# A helical minibinder on the surface of NadR

The starting design was a 64-residue minibinder that lay with its third helix across the bacterial transcription repressor NadR. All structures and binding effects described here were computed, not measured.

Target sequence: MTAKERREKILEILKAAKEPISGSELAKIFGVTRQIIVQDIAILRAKGSRIISTPQGYIVDLVREGTKKRVFAVKHGYERTEEELNLIVDNGGKVLDVIVEHPYYGELKGLLMLSSRYDVAKFMEVIKKEKAALLSSLTGGVHLHTVEAESDEALDRIEKALRDRGFLIEE

Starting design: GMTKKEKVEEMKREVQRAIREIPDPVAALDRIKEILDRNAGEDEELHLYAFIIFLNAVFELDNQ

Modelled complex:
Amino acid sequence: MTAKERREKILEILKAAKEPISGSELAKIFGVTRQIIVQDIAILRAKGSRIISTPQGYIVDLVREGTKKRVFAVKHGYERTEEELNLIVDNGGKVLDVIVEHPYYGELKGLLMLSSRYDVAKFMEVIKKEKAALLSSLTGGVHLHTVEAESDEALDRIEKALRDRGFLIEE
Amino acid sequence: GMTKKEKVEEMKREVQRAIREIPDPVAALDRIKEILDRNAGEDEELHLYAFIIFLNAVFELDNQ
């Protein structure tokens, strides 16, 4: 087995694993020294593989490199803006944008990139300073958010939270 | 250089000028987007201000 073939197999094993695999275990599997495994991991990283070293071993987070996105249609008065955004970020969502549909100008989109209560608080300061209370007049309180999260399960949790608090627009 | 507060006030002034001087509201909005994008540059906080200023401009154009 060539070193290149061994590195390909290491990556396959790590991608299939649900838990970290130690360098010692990989060394036993391939009949090489632990130091050779360390070199193989370094080469894989240099080639762009997202291998994470933990105290228990190596793991590849290819399933977790991708995030999931979902668009939520919401309606609320301006006074509930912070509550809505905090609900999303508290449940693991990143609010990428806000989208409003204008009957004449079409889609109006702003990038927000809110990941935390801190980001939400800064956004709230901006909209207060700029007297953005007029935004509810443009939309009747209706808007969309593109939300990014680590999994569909997190997005389902966010959707349920928004529905339970009466934010979601439903048929 | 200009402070963030001064940049925000400059963006507002340029936006108000565009609203006054460009009769077609679609053309005015295109000019406003260009003004706000240029002035915000790579500053994330300025982009938030720019977006809010943009929405206020849409409100003004709707209500004359």

Along helix 3, the binder's Leu48, Tyr49 and Ile52 faced a target helix bearing Phe123, Val126 and Glu130, while its Phe51, Phe54 and Leu55 covered the strand around target Leu108. Helix 2 leaned on a target loop containing Tyr104 and Tyr105, and Lys12 of helix 1 formed a salt bridge with target Glu130. Each step was compared with the baseline, the best design up to that point.

## The middle of helix 3

For the binder carrying L55R, the predicted association with the target was disfavored relative to the baseline. Leu55 had rested against target Leu108 and Leu135, whereas the variant could not be placed reliably. A charge between those leucines was probably costly, and Leu55 stayed.

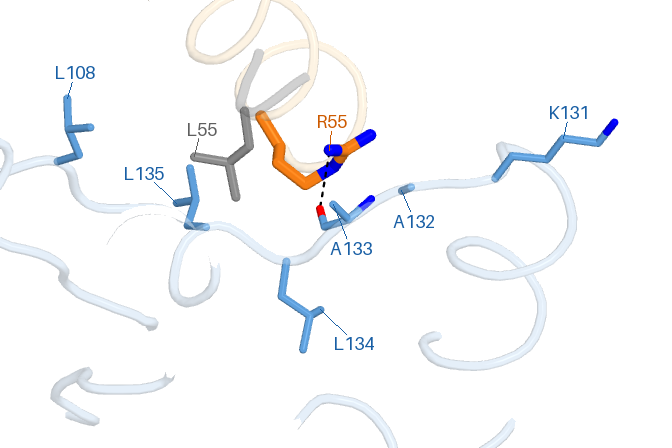
L55R near target Leu108 and Leu135, with the old side chain in gray, the new one in orange and target residues in blue. Throughout, dashed lines are the polar contacts of just the one model drawn; the discussion ignores those that don't recur across predictions.

Under I52A, predicted affinity went up. Isoleucine had touched target Ile127, Glu130 and Ala132, while alanine reached only Glu130. Contact was lost, yet the design improved, which suggested that a small side chain let the helices sit together more comfortably. Ala52 entered the baseline.

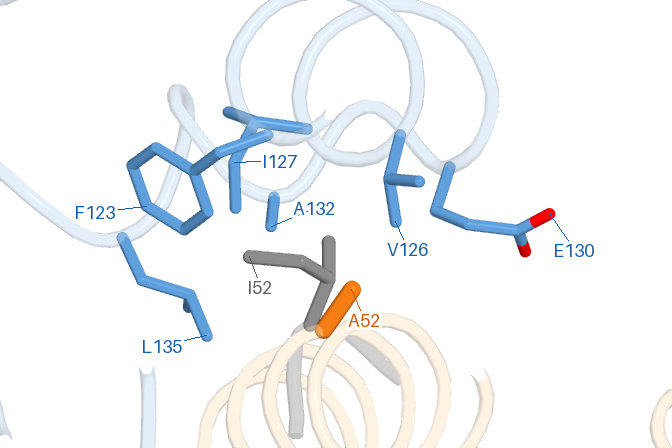
I52A beside target Ile127, Glu130 and Ala132.

## The tyrosine loop and the flanks of helix 3

For the V26A+E45M variant, we expected weaker binding than the baseline's. Val26 had nestled against target Tyr104 and Tyr105, but alanine only grazed Tyr105. Methionine gave up Glu45's salt bridge to target Lys122 for faint contact with Lys122 and Val126. Either loss could have been responsible, and neither substitution was kept.

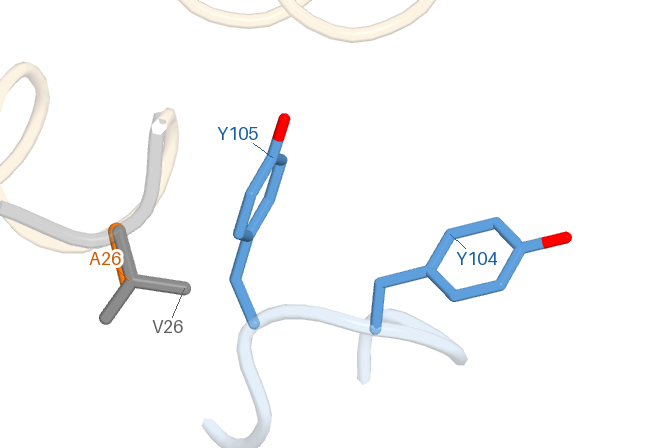
V26A beside target Tyr104 and Tyr105.

With F59S, the modelled association was favored over the baseline. Phe59 had met target Leu134, Ser137 and Leu138 in the starting design, but had no consistent partner in this baseline. Serine just brushed Leu134, which binder Val58 now also reached, while binder Val26 lost target Tyr105. These shifts offered no clear explanation, but Ser59 was carried forward.

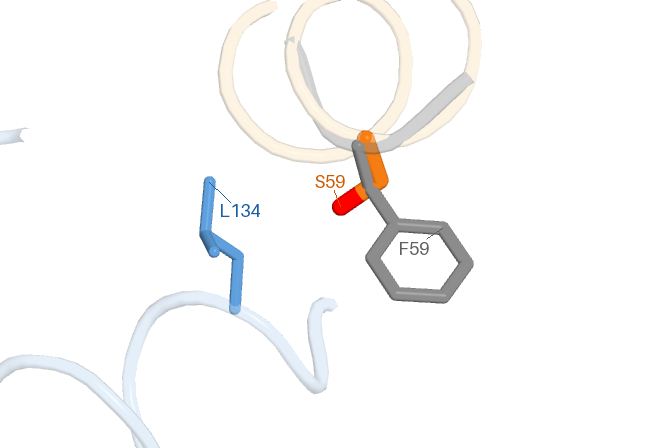
F59S near target Leu134, with the old binder superimposed on the new pose.

Under K12Y+P25W, computed affinity fell sharply. Lys12 had paired with target Glu130, and Pro25 had lain against target Tyr105, but the variant had no dependable pose to inspect. Tyrosine cannot supply lysine's charge, and tryptophan may have crowded the loop. The pair was dropped without either being singled out.

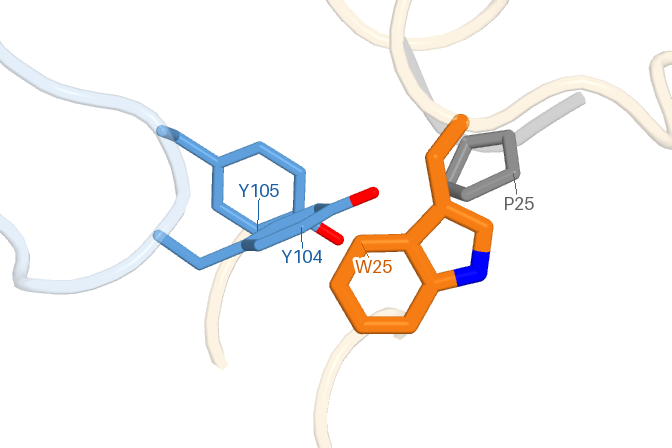
P25W near target Tyr104 and Tyr105, with the variant superimposed on the earlier design's pose.

## Across the target's helix, strand and loops

For the L48F+F54L variant, we expected stronger binding than the baseline's. Phe48 kept leucine's contacts with target Leu112, Lys122, Phe123 and Val126 and added Leu114, while Leu54 stayed on target Leu108. Elsewhere, binder Lys33 gained a hydrogen bond to the backbone of target Glu107, and binder Val26 and Leu61 met Tyr105, although some packing on target Lys122 and Leu134 disappeared. The binder may have settled differently as a whole. Both substitutions were kept, with the credit unresolved.

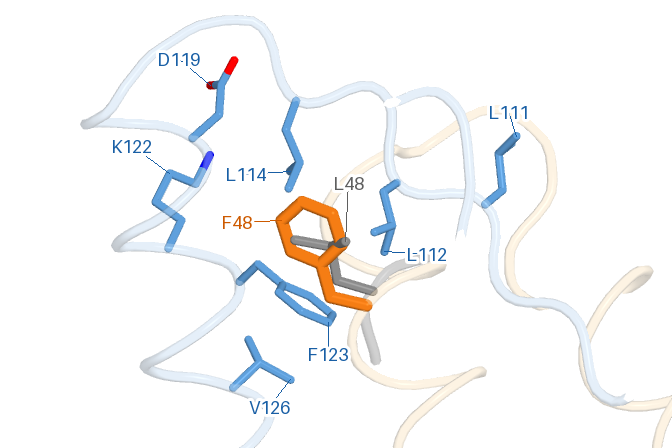
L48F among target Leu112, Leu114, Lys122, Phe123 and Val126.

For the binder carrying S59F, the predicted association was on par with the baseline. Serine's light touch on target Leu134 gave way to a ring with no lasting contact. The earlier advantage of serine apparently depended on the surrounding design. Ser59 remained.

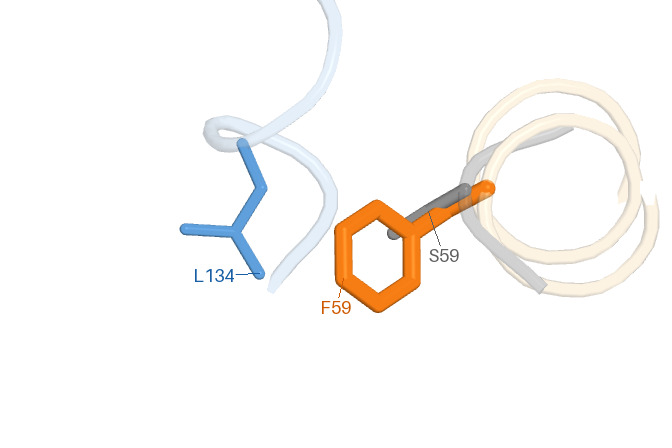
S59F near target Leu134.

Under P25S+L54F, modelled affinity dropped steeply. Ser25 kept proline's contact with target Tyr105 and added a hydrogen bond to it, and Phe54 still met target Leu108. However, binder Lys33 lost its bond to Glu107, and binder Glu44 and His47 came off target Met113 and Leu111. Losing proline's rigidity or restoring the bulkier ring might have shifted the binder, and the baseline stood.

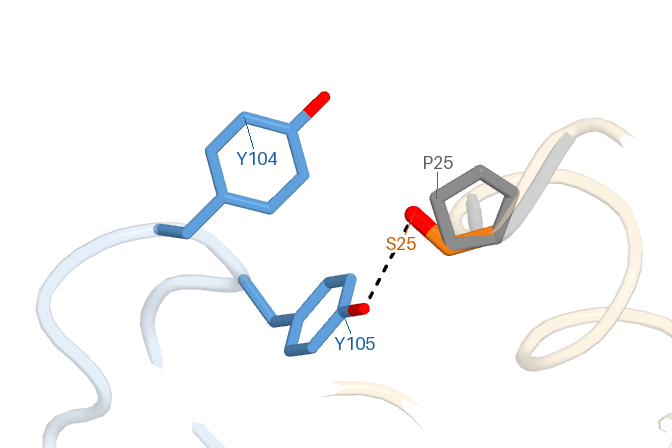
P25S beside target Tyr104 and Tyr105, with the old binder superimposed on the new pose.

For the A52K variant, we expected much weaker binding than the baseline's. Lysine reached beyond alanine's partner, target Glu130, to Val126 and Ile127, and hydrogen-bonded to the Val126 backbone. Meanwhile Glu130 lost its salt bridge with binder Lys12 and its packing with binder Tyr49. The long side chain seemed to gain contacts at its neighbors' expense, so Ala52 stayed.

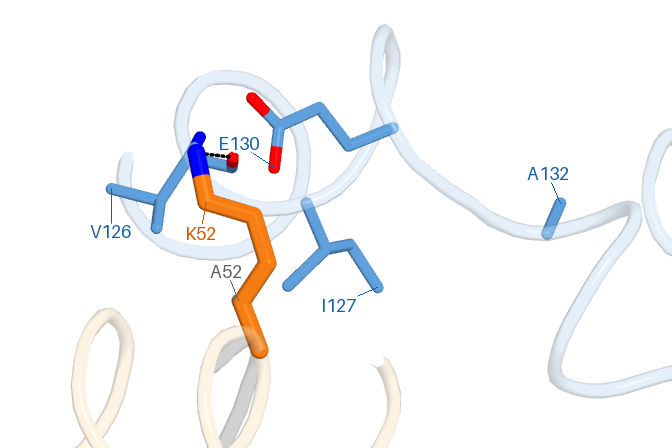
A52K beside target Val126, Ile127 and Glu130.

With L61Y, the computed association was level with the baseline. Tyrosine lay against target Tyr105 as leucine had, and binder Asn56 gained a hydrogen bond to the backbone of target Ala133. Those changes brought no evident net benefit, and Leu61 was retained.

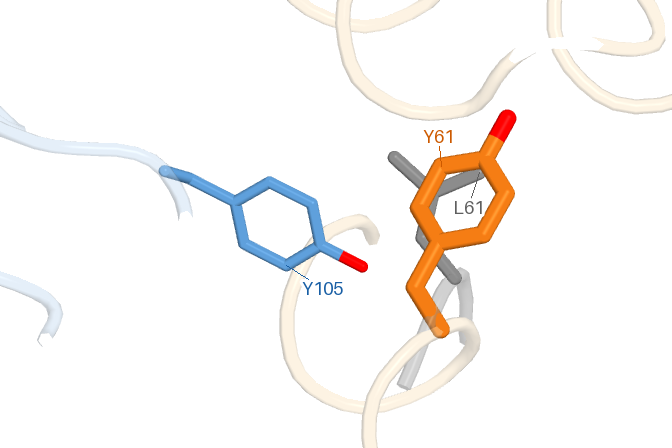
L61Y beside target Tyr105.

## The early turns of helix 3 and their neighbors

Under E44H+H47F, predicted affinity went down. Binder position 44 still touched target Met113, and position 47 still touched target Leu111, so the contacts did not explain the decline. Neither substitution was adopted.

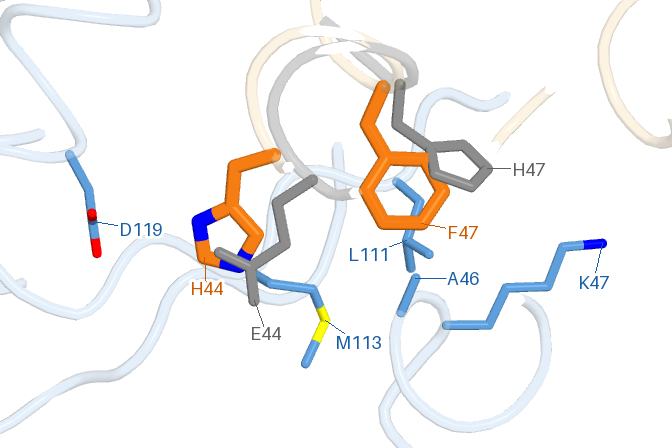
E44H+H47F near target Leu111, Met113 and Asp119, with the old binder superimposed on the new pose.

For the L29V+E44I variant, we expected tighter binding than the baseline's. Glu44 had met only target Met113, whereas isoleucine also reached Leu111, plausibly a better match for that nonpolar patch. Val29 preserved leucine's contact with target Tyr105, although binder Leu61 lost its own. Neither substitution was tested alone, and both joined the baseline.

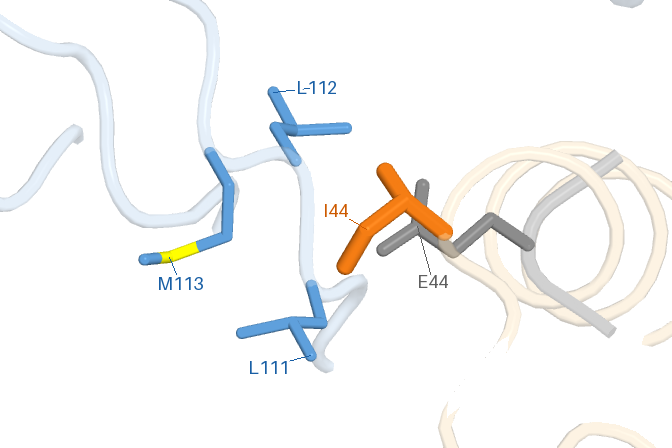
E44I beside target Leu111, Leu112 and Met113.

For the binder carrying F48M+A52H, the modelled association was strongly disfavored relative to the baseline. Met48 lacked phenylalanine's contacts with target Leu114 and Lys122, while His52 spread beyond Glu130 onto target Phe123, Ile127 and Ala132. Binder Ile44 lost Leu111, and binder Asn56 gained Leu134. Either thinner packing or crowding could have hurt, and the pair was set aside.

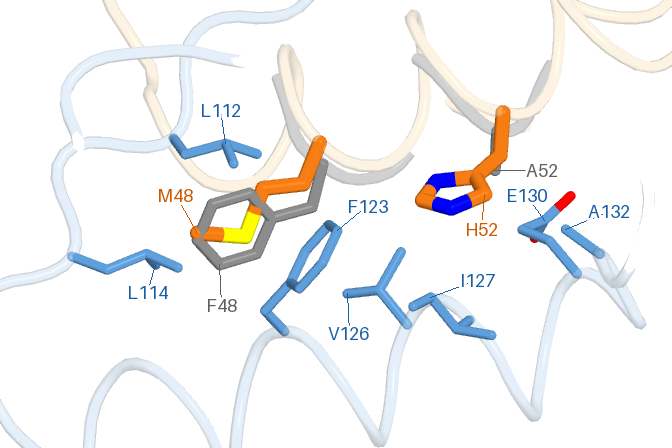
F48M+A52H among target Leu114, Phe123, Val126, Ile127 and Glu130.

Under F48M alone, computed affinity held steady. Methionine kept target Phe123 and Val126 while giving up Leu112, Leu114 and Lys122, so the ring's wider reach appeared dispensable. This pointed to His52, alone or together with Met48, as the cause of the preceding drop. The baseline kept Phe48.

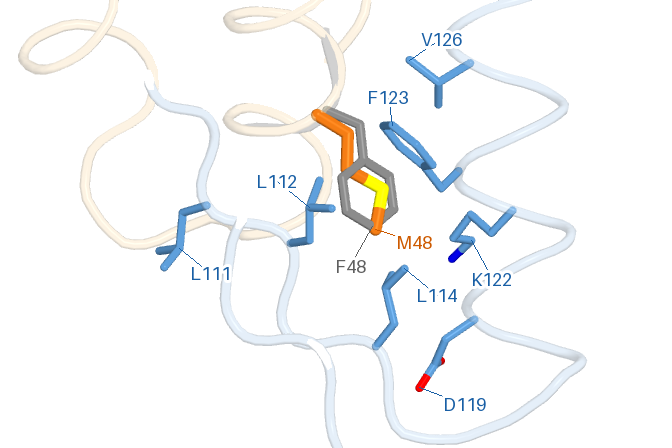
F48M among target Leu112, Leu114, Lys122, Phe123 and Val126.

## Along helix 3 and the adjoining loop

For the D62T variant, we expected binding similar to the baseline's. Aspartate's hydrogen bond to target His102 was replaced by glancing contact with His102 and Tyr105. That bond probably contributed little overall, perhaps because water competes for polar groups at an interface's rim. Asp62 stayed.

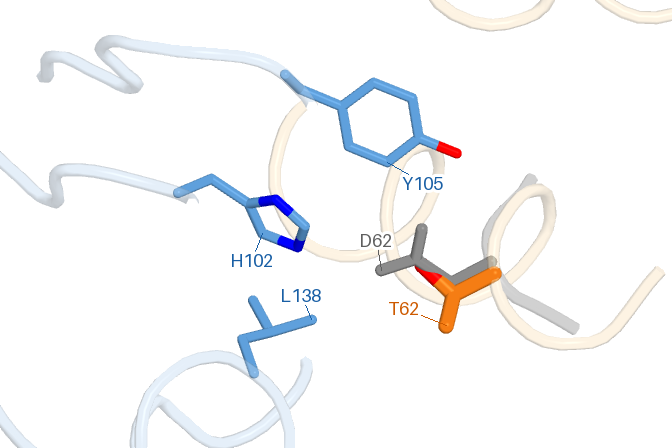
D62T near target His102, Tyr105 and Leu138.

With A52K, now alongside Val29 and Ile44, the predicted association was disfavored relative to the baseline. Lysine again met target Val126 and Ile127 and bonded to the Val126 backbone, but left alanine's partner, Glu130. That glutamate also lost its contacts with binder Lys12, Tyr49 and Asn56. A nearby negative charge was apparently not enough to make lysine fit, and Ala52 was retained.

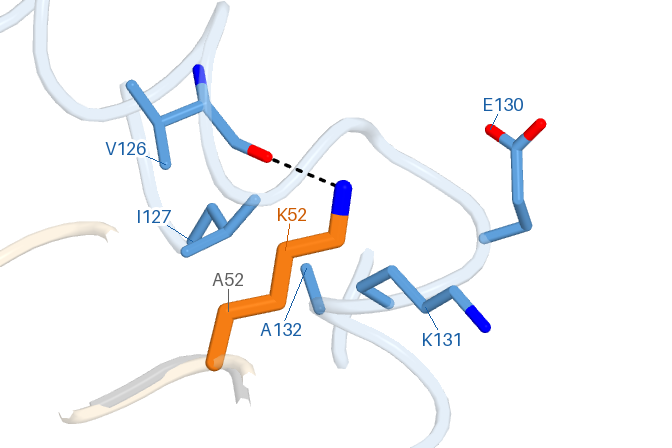
A52K near target Val126, Ile127, Glu130 and Lys131.

Under E42D, modelled affinity was essentially unchanged. Neither acidic side chain made lasting contact with the target from this binder loop, which fitted the neutral result, although binder Ile44 picked up target Leu112. Glu42 remained.

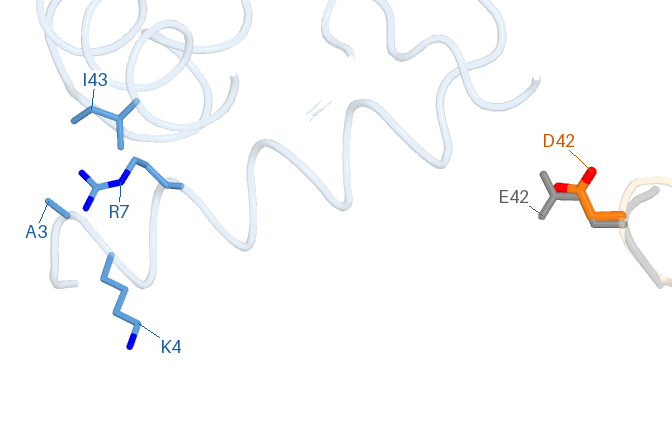
E42D with target Ala3, Lys4, Arg7 and Ile43.

## The whole interface

The best design carried L29V+E44I+L48F+I52A+F54L+F59S. It was predicted to bind far better than the start, and its interface was modelled with confidence.

Final design: GMTKKEKVEEMKREVQRAIREIPDPVAAVDRIKEILDRNAGEDIELHFYAFAILLNAVSELDNQ

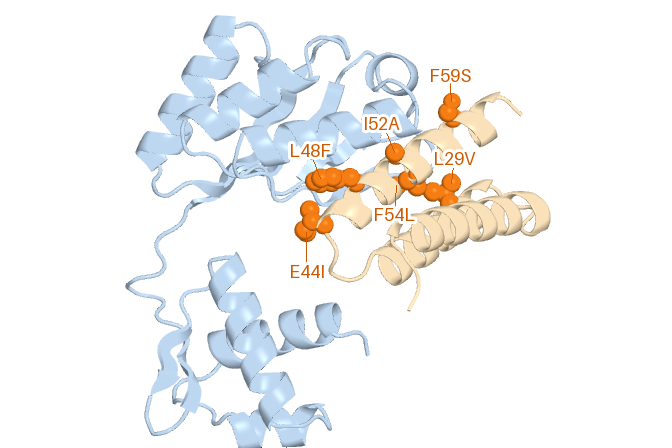
The final complex, with the target in pale blue, the binder in pale orange and side chains that differ from the start as orange spheres.

The predictions favored a largely nonpolar face on binder helix 3. Phenylalanine or methionine served at position 48 against target Phe123 and Val126, while Phe51, Leu54 and Val58 covered the strand around target Leu108, and Ile44 met target Leu111 and Met113. On helix 2, compact Pro25, Val26 and Val29 gathered around target Tyr105. The preferences at binder positions 25, 26, 29, 44 and 54 came only from paired substitutions and remained tentative.

The clearest preference was for a small residue at binder position 52, where alanine left Lys12, Tyr49 and Asn56 engaged with target Glu130. Binder positions 42, 61 and 62 tolerated the alternatives tried, and position 59 needed no aromatic ring. The predictions argued against arginine at position 55 and against long or bulky side chains at position 52, even when those touched more of the target.